Designing a nanobody against a DUF4248 domain protein

The target is a DUF4248 domain-containing protein from Spirosoma arboris, or possibly one domain of it. Its site combines helical surface with neighbouring loops.

The target sequence is: MALYKYRACFMTDIAKRAGYNDVTLFQCCLTPDDWIEMIKLGWVPYRKKMNPPVVQYLMDKFVPGYDH

The binder, a 125-residue nanobody, starts as: QVQLVESGGGSVQAGGSLRLSCAASGSTDNLVFRGWFRQAPGKEREGVAALISGADPTYYANSVKGRFTVSLDNAKNTVYLQMNSLKPEDTALYYCAAVRVLEESEYYTTATLYWGQGTQVTVSA

Here is the predicted structure of the unmutated complex.
């Protein structure tokens, strides 16, 4: 059973939680390995609101300890 | 079924240039990721440069920014890596990689990662 801690949200939401004012600056921190994993978890270019598996991956990596 | 074939590797003196090509063939629809990795002996593989559909900006590793340029020719299904001002530390086996998305839903994606065979780049001092 796959239970995810975070609901779907936008890349800008995660960038803000990670302390970036500009989502482009946050995206520069994403490596090719990160992108491959995100795509395998359900990221696609035409869905701006990222699905929970992708959000959990990014939150776990870039915003550890976020409990809210 | 995607086949990736790299070419353009070789030996060059420091300061020189090479252009790598990665031609994709087969079922090449929905390639969302196209990029280059490299691995030197005794080191872990690292991402060098990548193009992600619908994402901005293009990724470059800090060690190659300003020297390497990744580009795509959609008509030929070929991604290029232009490598300028080469340094001995750029010596590595260079791989291209692509990810094809077959099916996606809110909770999962059927996606396949494809790798090329690798092409050697050797930069002598």
């Amino acid at each position: 059973m796959a239970l995810y801690k975070y609901r779907a949200c936008f890349m800008t939401d995660i960038a803000k939680r990670a302390g970036y004012n500009d989502v482009t600056l946050f995206q520069c921190c994403l490596t090719p390995d990160d992108w491959i994993e995100m795509i395998k978890l359900g990221w696609v270019p035409y869905r701006k609101k990222m699905n929970p598996p992708v959000v959990q991956y990014l939150m776990d990596k870039f915003v550890p300890g976020y409990d809210h | 079924q995607v086949q990736l074939v790299e070419s353009g590797g070789g030996s060059v003196q420091a300061g020189g240039s090479l252009r790598l090509s990665c031609a994709a063939s087969g079922s090449t629809d929905n390639l969302v990721f196209r990029g280059w990795f490299r691995q030197a002996p005794g080191k872990e593989r690292e991402g060098v440069a990548a193009l992600i559909s619908g994402a901005d900006p293009t990724y470059y590793a800090n060690s190659v920014k300003g020297r390497f340029t990744v580009s795509l020719d959609n008509a030929k299904n070929t991604v290029y890596l232009q490598m300028n001002s080469l340094k001995p530390e750029d010596t590595a086996l260079y791989y291209c990689a692509a990810v094809r998305v077959l099916e996606e839903s809110e909770y999962y994606t059927t996606a396949t990662l494809y790798w090329g065979q690798g092409t050697q780049v050797t930069v002598s001092a």

All structures and binding effects here come from evaluating modelled interfaces, and none is measured. Numbering runs sequentially along each chain, without an antibody scheme. Every mutation is in the binder, whose variable loops are CDR1, CDR2 and CDR3. Each round is built on and compared with the current lead, the best design so far.

1. How is predicted binding affected by changing isoleucine 52 to phenylalanine and serine 105 to proline? Very negatively, and the starting design stays. Ile52 in CDR2 packs against the target's Trp35 and Trp43, while Ser105 in CDR3 grazes its Arg47 and Asn51. The variant cannot be placed confidently. A ring might crowd the tryptophans, or proline might distort CDR3.

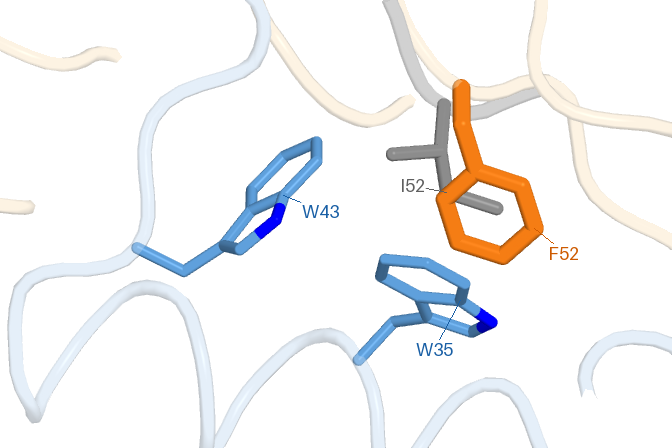
Isoleucine 52 to phenylalanine beside Trp35 and Trp43, with the old side chain gray, the new one orange and target residues blue. Only one of the repeated predictions is pictured each time, with dashes for its possible hydrogen bonds; only those that persist from model to model count as bonds in the text.

2. Does changing tyrosine 59 to phenylalanine and leucine 113 to phenylalanine cost any predicted binding? No, it gains binding, and both mutations carry forward. In CDR2, residue 59 keeps the target's Leu30 but trades Thr31 and Pro32 for Gln27 and Trp35. In CDR3, the larger Phe113 keeps the target's Ile36 and also reaches Lys40, plausibly covering more nonpolar surface. The binder's Gly47 and Lys65 gain hydrogen bonds while Val99 loosens its packing, so the gain has several possible sources.

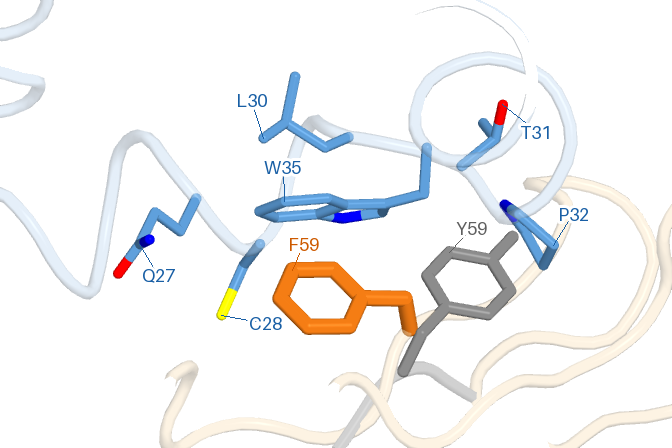
Tyrosine 59 to phenylalanine, with the target's Gln27, Leu30, Pro32 and Trp35.

3. Does changing valine 32 to isoleucine and isoleucine 52 to tyrosine improve the modelled fit? No, predicted binding worsens sharply. In the current lead, Val32 of CDR1 rests against the target's Ile39, Trp43 and Pro45, and Ile52 shares that Trp43. The variant has no reliable placement, perhaps because both mutations add bulk around the same tryptophan.

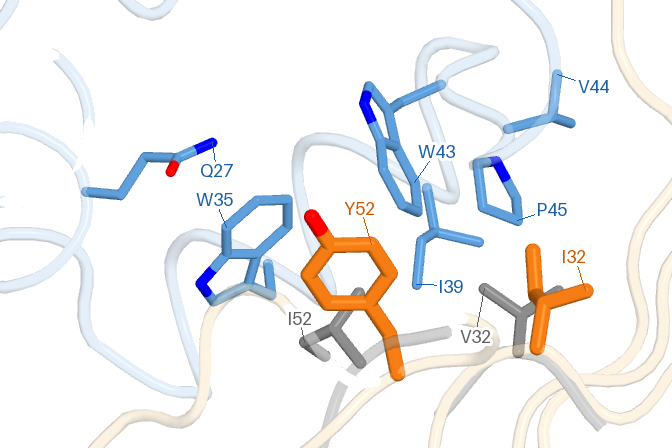
Valine 32 to isoleucine and isoleucine 52 to tyrosine, near the target's Trp35, Ile39, Trp43 and Pro45.

4. Which way, if any, does predicted binding move on changing isoleucine 52 to leucine, phenylalanine 59 to leucine, valine 99 to isoleucine and tyrosine 107 to tryptophan? Steeply downward. Leu52 keeps the target's Trp35 but loses Trp43, and Leu59 gives up Gln27 and Leu30 for Pro32. In CDR3, Ile99 packs more closely on the target's Ile36 and Ile39, and Trp107 adds Asn51 to the existing Pro52 contact. These gains apparently cannot offset a looser CDR2, where Ala50 and Ala55 also lose packing.

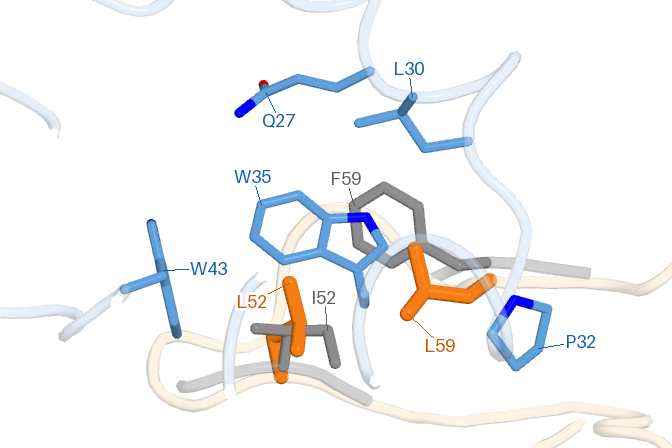
Isoleucine 52 to leucine and phenylalanine 59 to leucine, with the target's Gln27, Leu30, Pro32, Trp35 and Trp43.

5. What happens to predicted binding on changing isoleucine 52 to tyrosine and glutamate 106 to aspartate? It suffers badly, and no dependable pose emerges. The current lead's Glu106, in CDR3, packs on the target's Arg47 and forms a backbone hydrogen bond with it. Aspartate keeps the charge with less reach. Tyr52 is shared with round 3, making a ring beside the target's tryptophans the likelier problem.

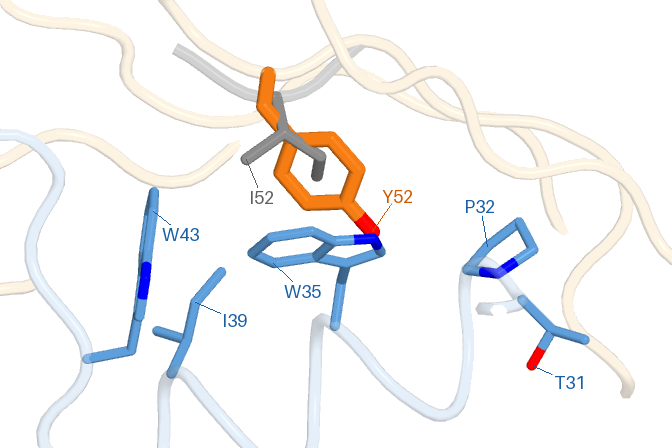
Isoleucine 52 to tyrosine, overlaid on the earlier design's pose near the target's Trp35, Ile39 and Trp43.

6. Is there a predicted cost to changing phenylalanine 33 to histidine and proline 57 to valine? Yes, much binding is lost, and the pose becomes uncertain. Phe33 in CDR1 lies on the target's Pro32, Ile36 and Ile39, a greasy patch that probably suits polar histidine poorly. Pro57 only brushes the target's Cys28, though it may help shape CDR2.

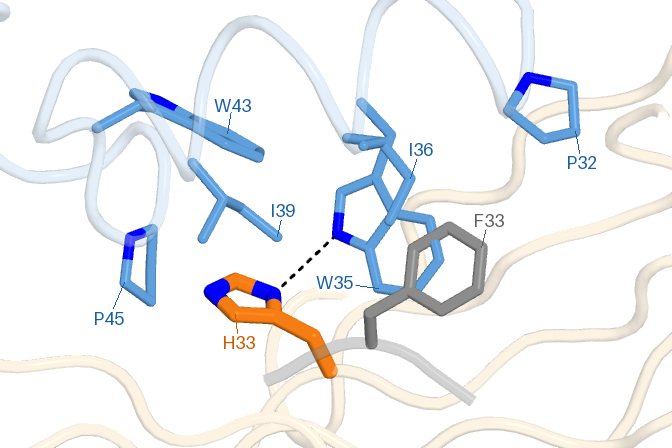
Phenylalanine 33 to histidine, with the target's Pro32, Ile36 and Ile39.

7. Does changing alanine 55 to threonine and phenylalanine 59 to tyrosine improve modelled complementarity? Yes, predicted binding improves, and both mutations join the current lead. In CDR2, Thr55 touches the target's Trp35 as alanine did, and the restored Tyr59 keeps phenylalanine's partners, Gln27, Leu30 and Trp35. These unchanged contacts do not explain the gain, but they suggest that either ring suits position 59.

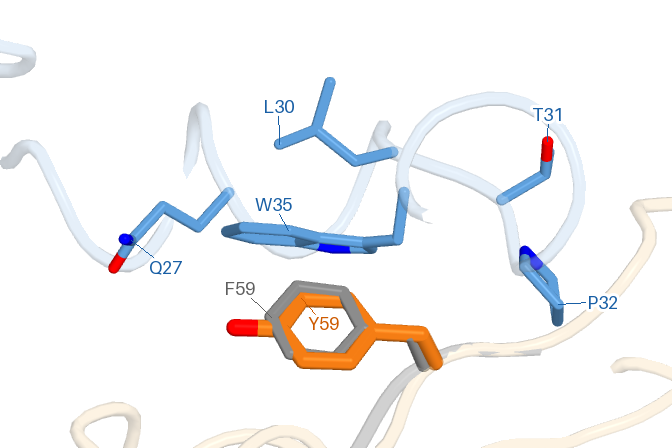
Phenylalanine 59 to tyrosine, with the target's Gln27, Leu30 and Trp35.

8. In what direction does changing phenylalanine 33 to leucine and threonine 112 to arginine move predicted binding? Far downward, with no trustworthy pose. Leucine is nonpolar but lacks the flat ring that covers the target's Pro32, Ile36 and Ile39, so hydrophobicity alone may be insufficient. Thr112 in CDR3 has no stable target contact, although a long, charged replacement could still disturb the loop.

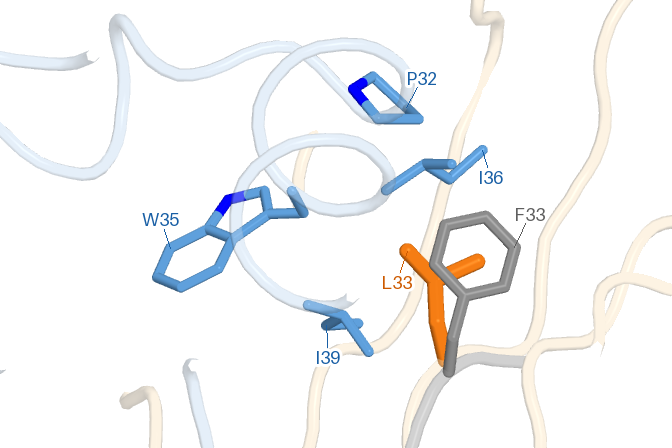
Phenylalanine 33 to leucine, with the target's Pro32, Trp35, Ile36 and Ile39.

9. How is predicted binding affected by changing isoleucine 52 to methionine and valine 99 to isoleucine? Very negatively, and the binder's position is unresolved. Flexible methionine replaces a compact, branched side chain against the target's Trp35 and Trp43. Val99 only skims the target's Ile36 and Ile39, and the closer packing Ile99 offers in round 4 cannot be confirmed here.

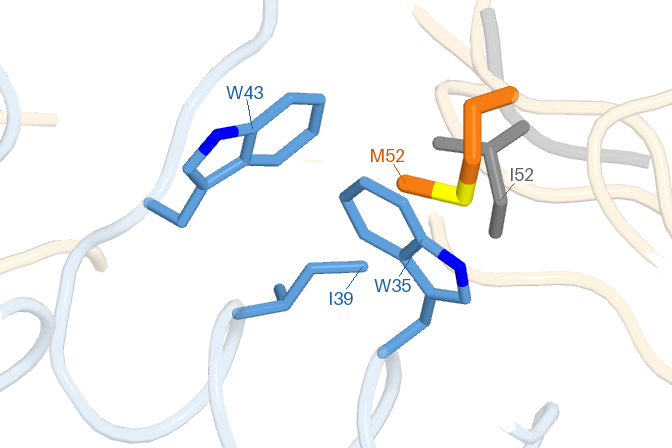
Isoleucine 52 to methionine, with the target's Trp35, Ile39 and Trp43.

10. Does changing isoleucine 52 to methionine and tyrosine 59 to isoleucine cost any predicted binding? Yes, a great deal. Met52 reaches both of the target's tryptophans, as Ile52 does, but touching the same residues need not mean fitting equally well. Ile59 keeps the target's Trp35 while swapping Gln27 and Leu30 for Pro32. Leucine does the same in round 4, suggesting that spanning this surface takes a ring.

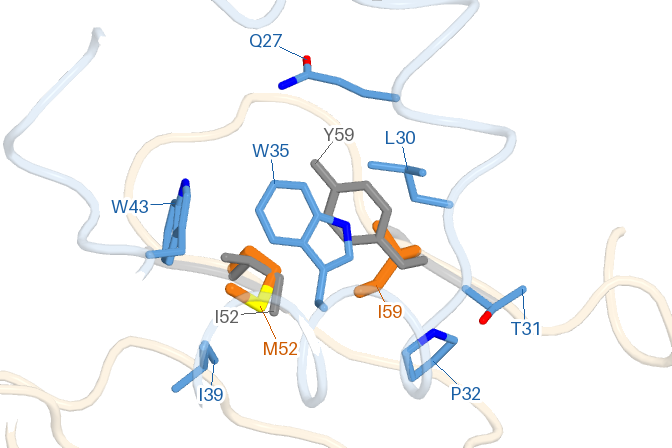
Isoleucine 52 to methionine and tyrosine 59 to isoleucine, near the target's Gln27, Leu30, Pro32, Trp35 and Trp43.

11. Is the modelled fit improved by changing alanine 50 to tyrosine, isoleucine 52 to valine, tyrosine 59 to arginine and alanine 111 to methionine? No, predicted binding is far worse, without a credible pose. Little Ala50 already meets the target's Pro32, so tyrosine may not fit. Valine offers the target's tryptophans less surface, and arginine brings charge beside its Leu30 and Trp35. Ala111 in CDR3 merely grazes the target's Ile39. No single cause can be separated out.

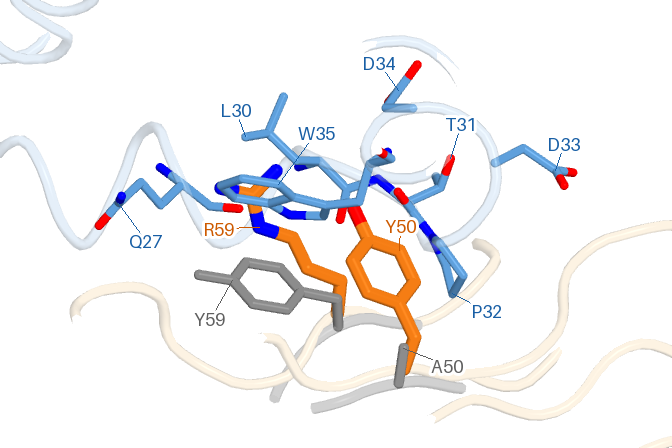
Alanine 50 to tyrosine and tyrosine 59 to arginine, overlaid on the earlier design's pose near the target's Leu30, Pro32 and Trp35.

12. Where does predicted binding go on changing valine 32 to phenylalanine, phenylalanine 33 to tyrosine, isoleucine 52 to proline and glutamate 103 to aspartate? Sharply down, and the complex cannot be modelled confidently. The CDR1 mutations add bulk and a hydroxyl near the target's Ile39, while proline constrains CDR2. Glu103 in CDR3 hydrogen-bonds to the target's Tyr46 and forms a salt bridge with Arg47, which the shorter aspartate may struggle to reach.

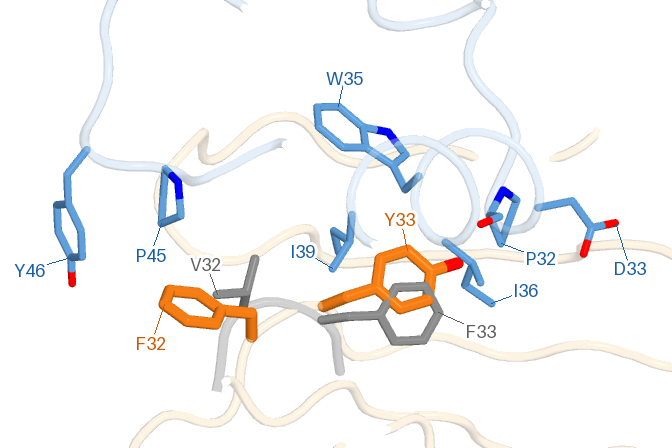
Valine 32 to phenylalanine and phenylalanine 33 to tyrosine, near the target's Pro32, Ile36, Ile39 and Pro45.

13. How does predicted binding respond to changing phenylalanine 33 to tryptophan, alanine 50 to methionine, isoleucine 52 to tyrosine and valine 101 to tryptophan? Very poorly, with no settled placement. Every mutation adds size. Phe33, Ala50 and Ile52 already pack against the target, and only Val101 in CDR3 sits loosely, by its Ile39, Trp43 and Val44. Overcrowding is a reasonable guess.

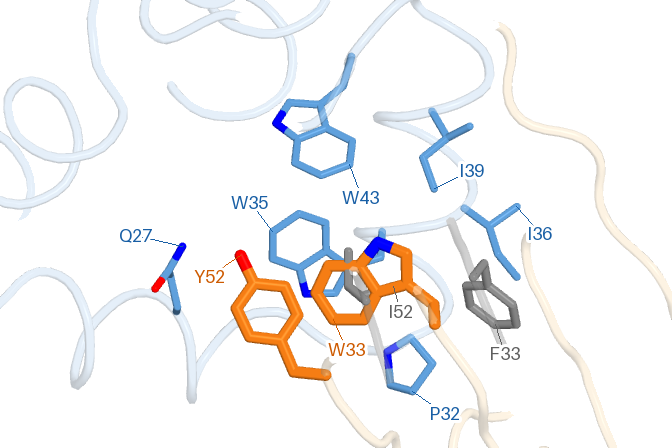
Phenylalanine 33 to tryptophan and isoleucine 52 to tyrosine, near the target's Pro32, Trp35, Ile36, Ile39 and Trp43.

14. Is any predicted binding lost by changing isoleucine 52 to phenylalanine and threonine 55 to glutamine? Yes, a large amount, and the pose is again doubtful. Both original residues lean on the target's Trp35, and both replacements are bigger. Phe52 now fares badly with different companion mutations, which points toward the ring without clearing Gln55.

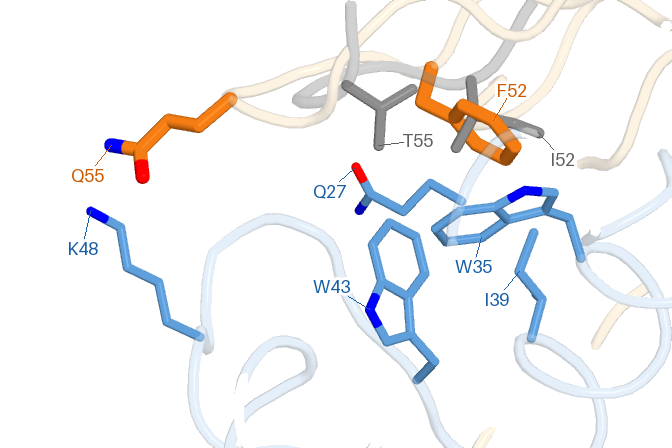
Isoleucine 52 to phenylalanine and threonine 55 to glutamine, near the target's Trp35 and Trp43.

15. Does changing tyrosine 59 to aspartate and phenylalanine 113 to serine make the modelled surfaces more complementary? No, predicted binding falls heavily, leaving no convincing pose. One ring lies on the target's Gln27, Leu30 and Trp35, the other on its Ile36 and Lys40. Small polar replacements probably leave these surfaces uncovered, and aspartate's charge is costly to bury.

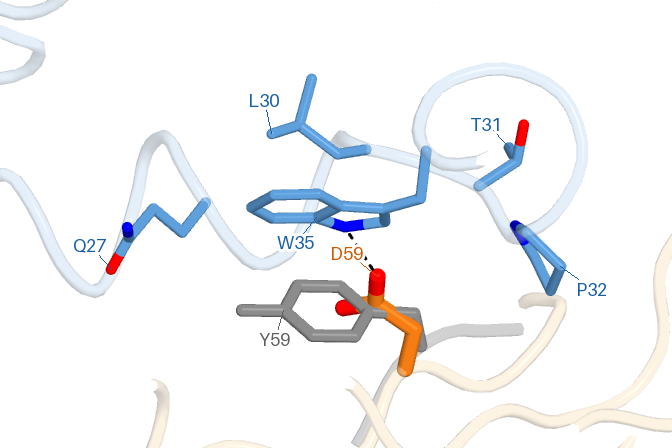
Tyrosine 59 to aspartate, with the target's Gln27, Leu30 and Trp35.

16. In what direction, if any, does changing leucine 31 to isoleucine, serine 53 to isoleucine, threonine 109 to asparagine and alanine 111 to valine move predicted binding? Upward, and all of them carry forward. Ile53 in CDR2 packs on the target's Pro45, which serine only brushes. In CDR3, Asn109 turns a glancing contact into packing on the target's Gly42 and hydrogen bonds to the backbone of Ile39 and Trp43. Val111 settles against the target's Ile39 and Lys40. Residue 31 in CDR1 has no lasting contact before or after. Filling loose spots probably helps, though no mutation is tested alone.

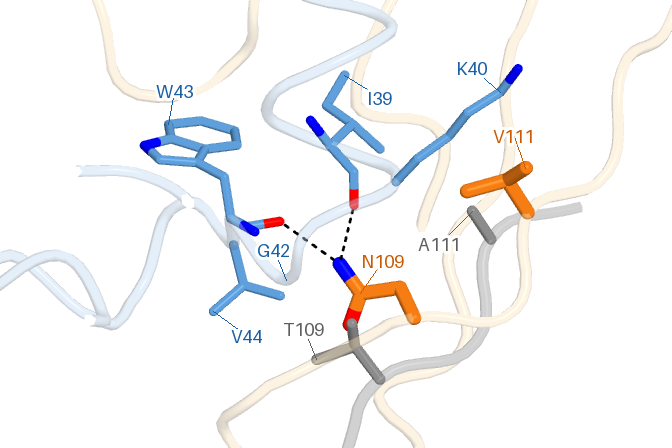
Threonine 109 to asparagine and alanine 111 to valine, with the target's Ile39, Lys40, Gly42 and Trp43.

17. How is predicted binding affected by changing isoleucine 53 to leucine and phenylalanine 113 to glutamine? Very negatively. Leu53 still packs on the target's Pro45, but Gln113 only grazes Ile36 and Lys40, where the ring packs. The binder's Val99 regains the target's Ile36, yet the loss of nonpolar cover at 113 probably matters more.

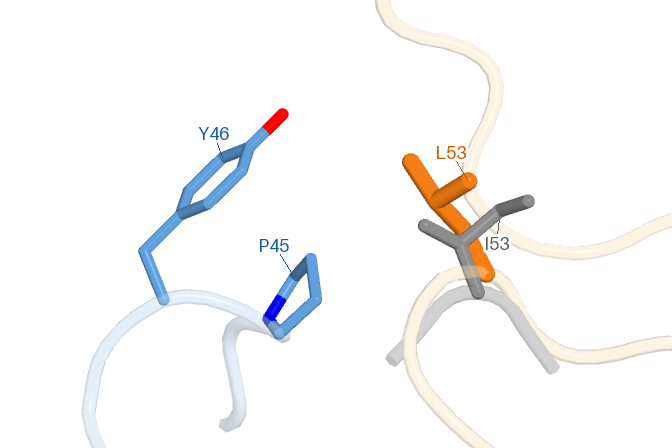
Isoleucine 53 to leucine, with the target's Pro45 and Tyr46.

18. Does changing glutamate 103 to isoleucine, tyrosine 107 to histidine, tyrosine 108 to leucine and valine 111 to tryptophan cost any predicted binding? Yes, binding is lost, so the current lead stays. Ile103 forfeits the hydrogen bond to the target's Tyr46 and the salt bridge to Arg47. His107 leaves the target's Tyr4, Pro52 and Pro53, Leu108 loses already faint contacts, and Trp111 keeps Lys40 but not Ile39. The binder's Glu106 and Asn109 also lose hydrogen bonding, suggesting that much of CDR3 loosens.

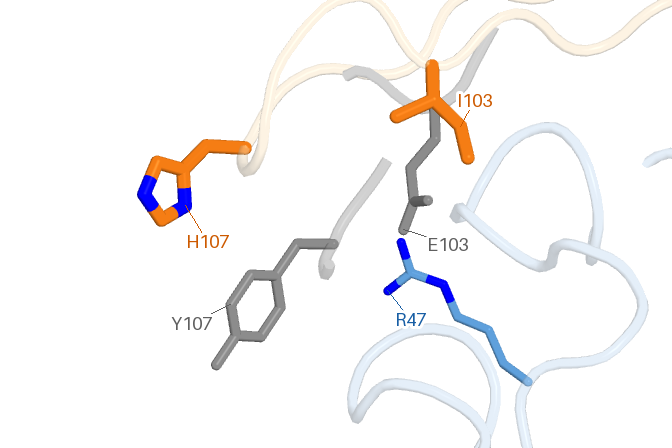
Glutamate 103 to isoleucine and tyrosine 107 to histidine, with the old binder overlaid on the new pose near the target's Arg47.

The best design comes from round 16. It has a confidently modelled interface and is predicted to bind far better than the start, differing by Ile31, Ile53, Thr55, Asn109, Val111 and Phe113.

Its sequence is: QVQLVESGGGSVQAGGSLRLSCAASGSTDNIVFRGWFRQAPGKEREGVAALIIGTDPTYYANSVKGRFTVSLDNAKNTVYLQMNSLKPEDTALYYCAAVRVLEESEYYNTVTFYWGQGTQVTVSA

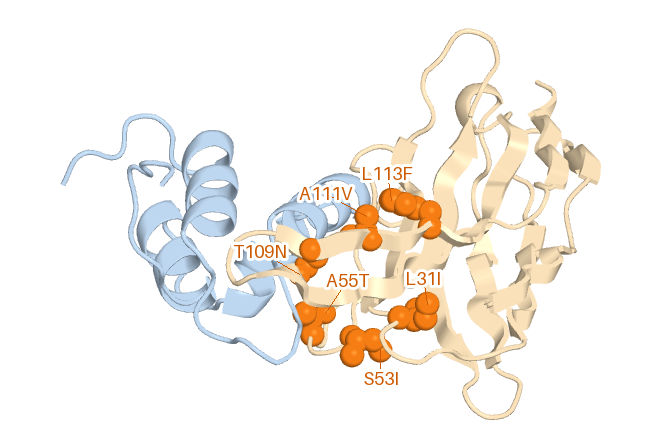
The final complex, with the target pale blue, the binder pale orange and side chains that differ from the start as orange spheres.

The predictions favor a closely fitted nonpolar core, with binder Ile52 against the target's Trp35 and Trp43, and binder Phe33 over Pro32, Ile36 and Ile39. Every variant altering either position fares far worse, though always alongside other mutations. They also favor aromatic rings at binder position 59, across the target's Gln27, Leu30 and Trp35, and at 113, on Ile36 and Lys40.

Around that core, the preferred binder has compact side chains at 32, 50 and 55, and branched nonpolar ones at 53 and 111, facing the target's Pro45 and Ile39 respectively. Its Tyr107 covers the target's Pro52 and Pro53, while its polar groups have definite partners: Asn109 with the target's backbone, and Glu103 with Tyr46 and Arg47. The predictions argue against reshaping positions 33 and 52, adding bulk where packing is already close, replacing the rings at 59 and 113 with nonaromatic residues, or stripping CDR3 of its polar contacts.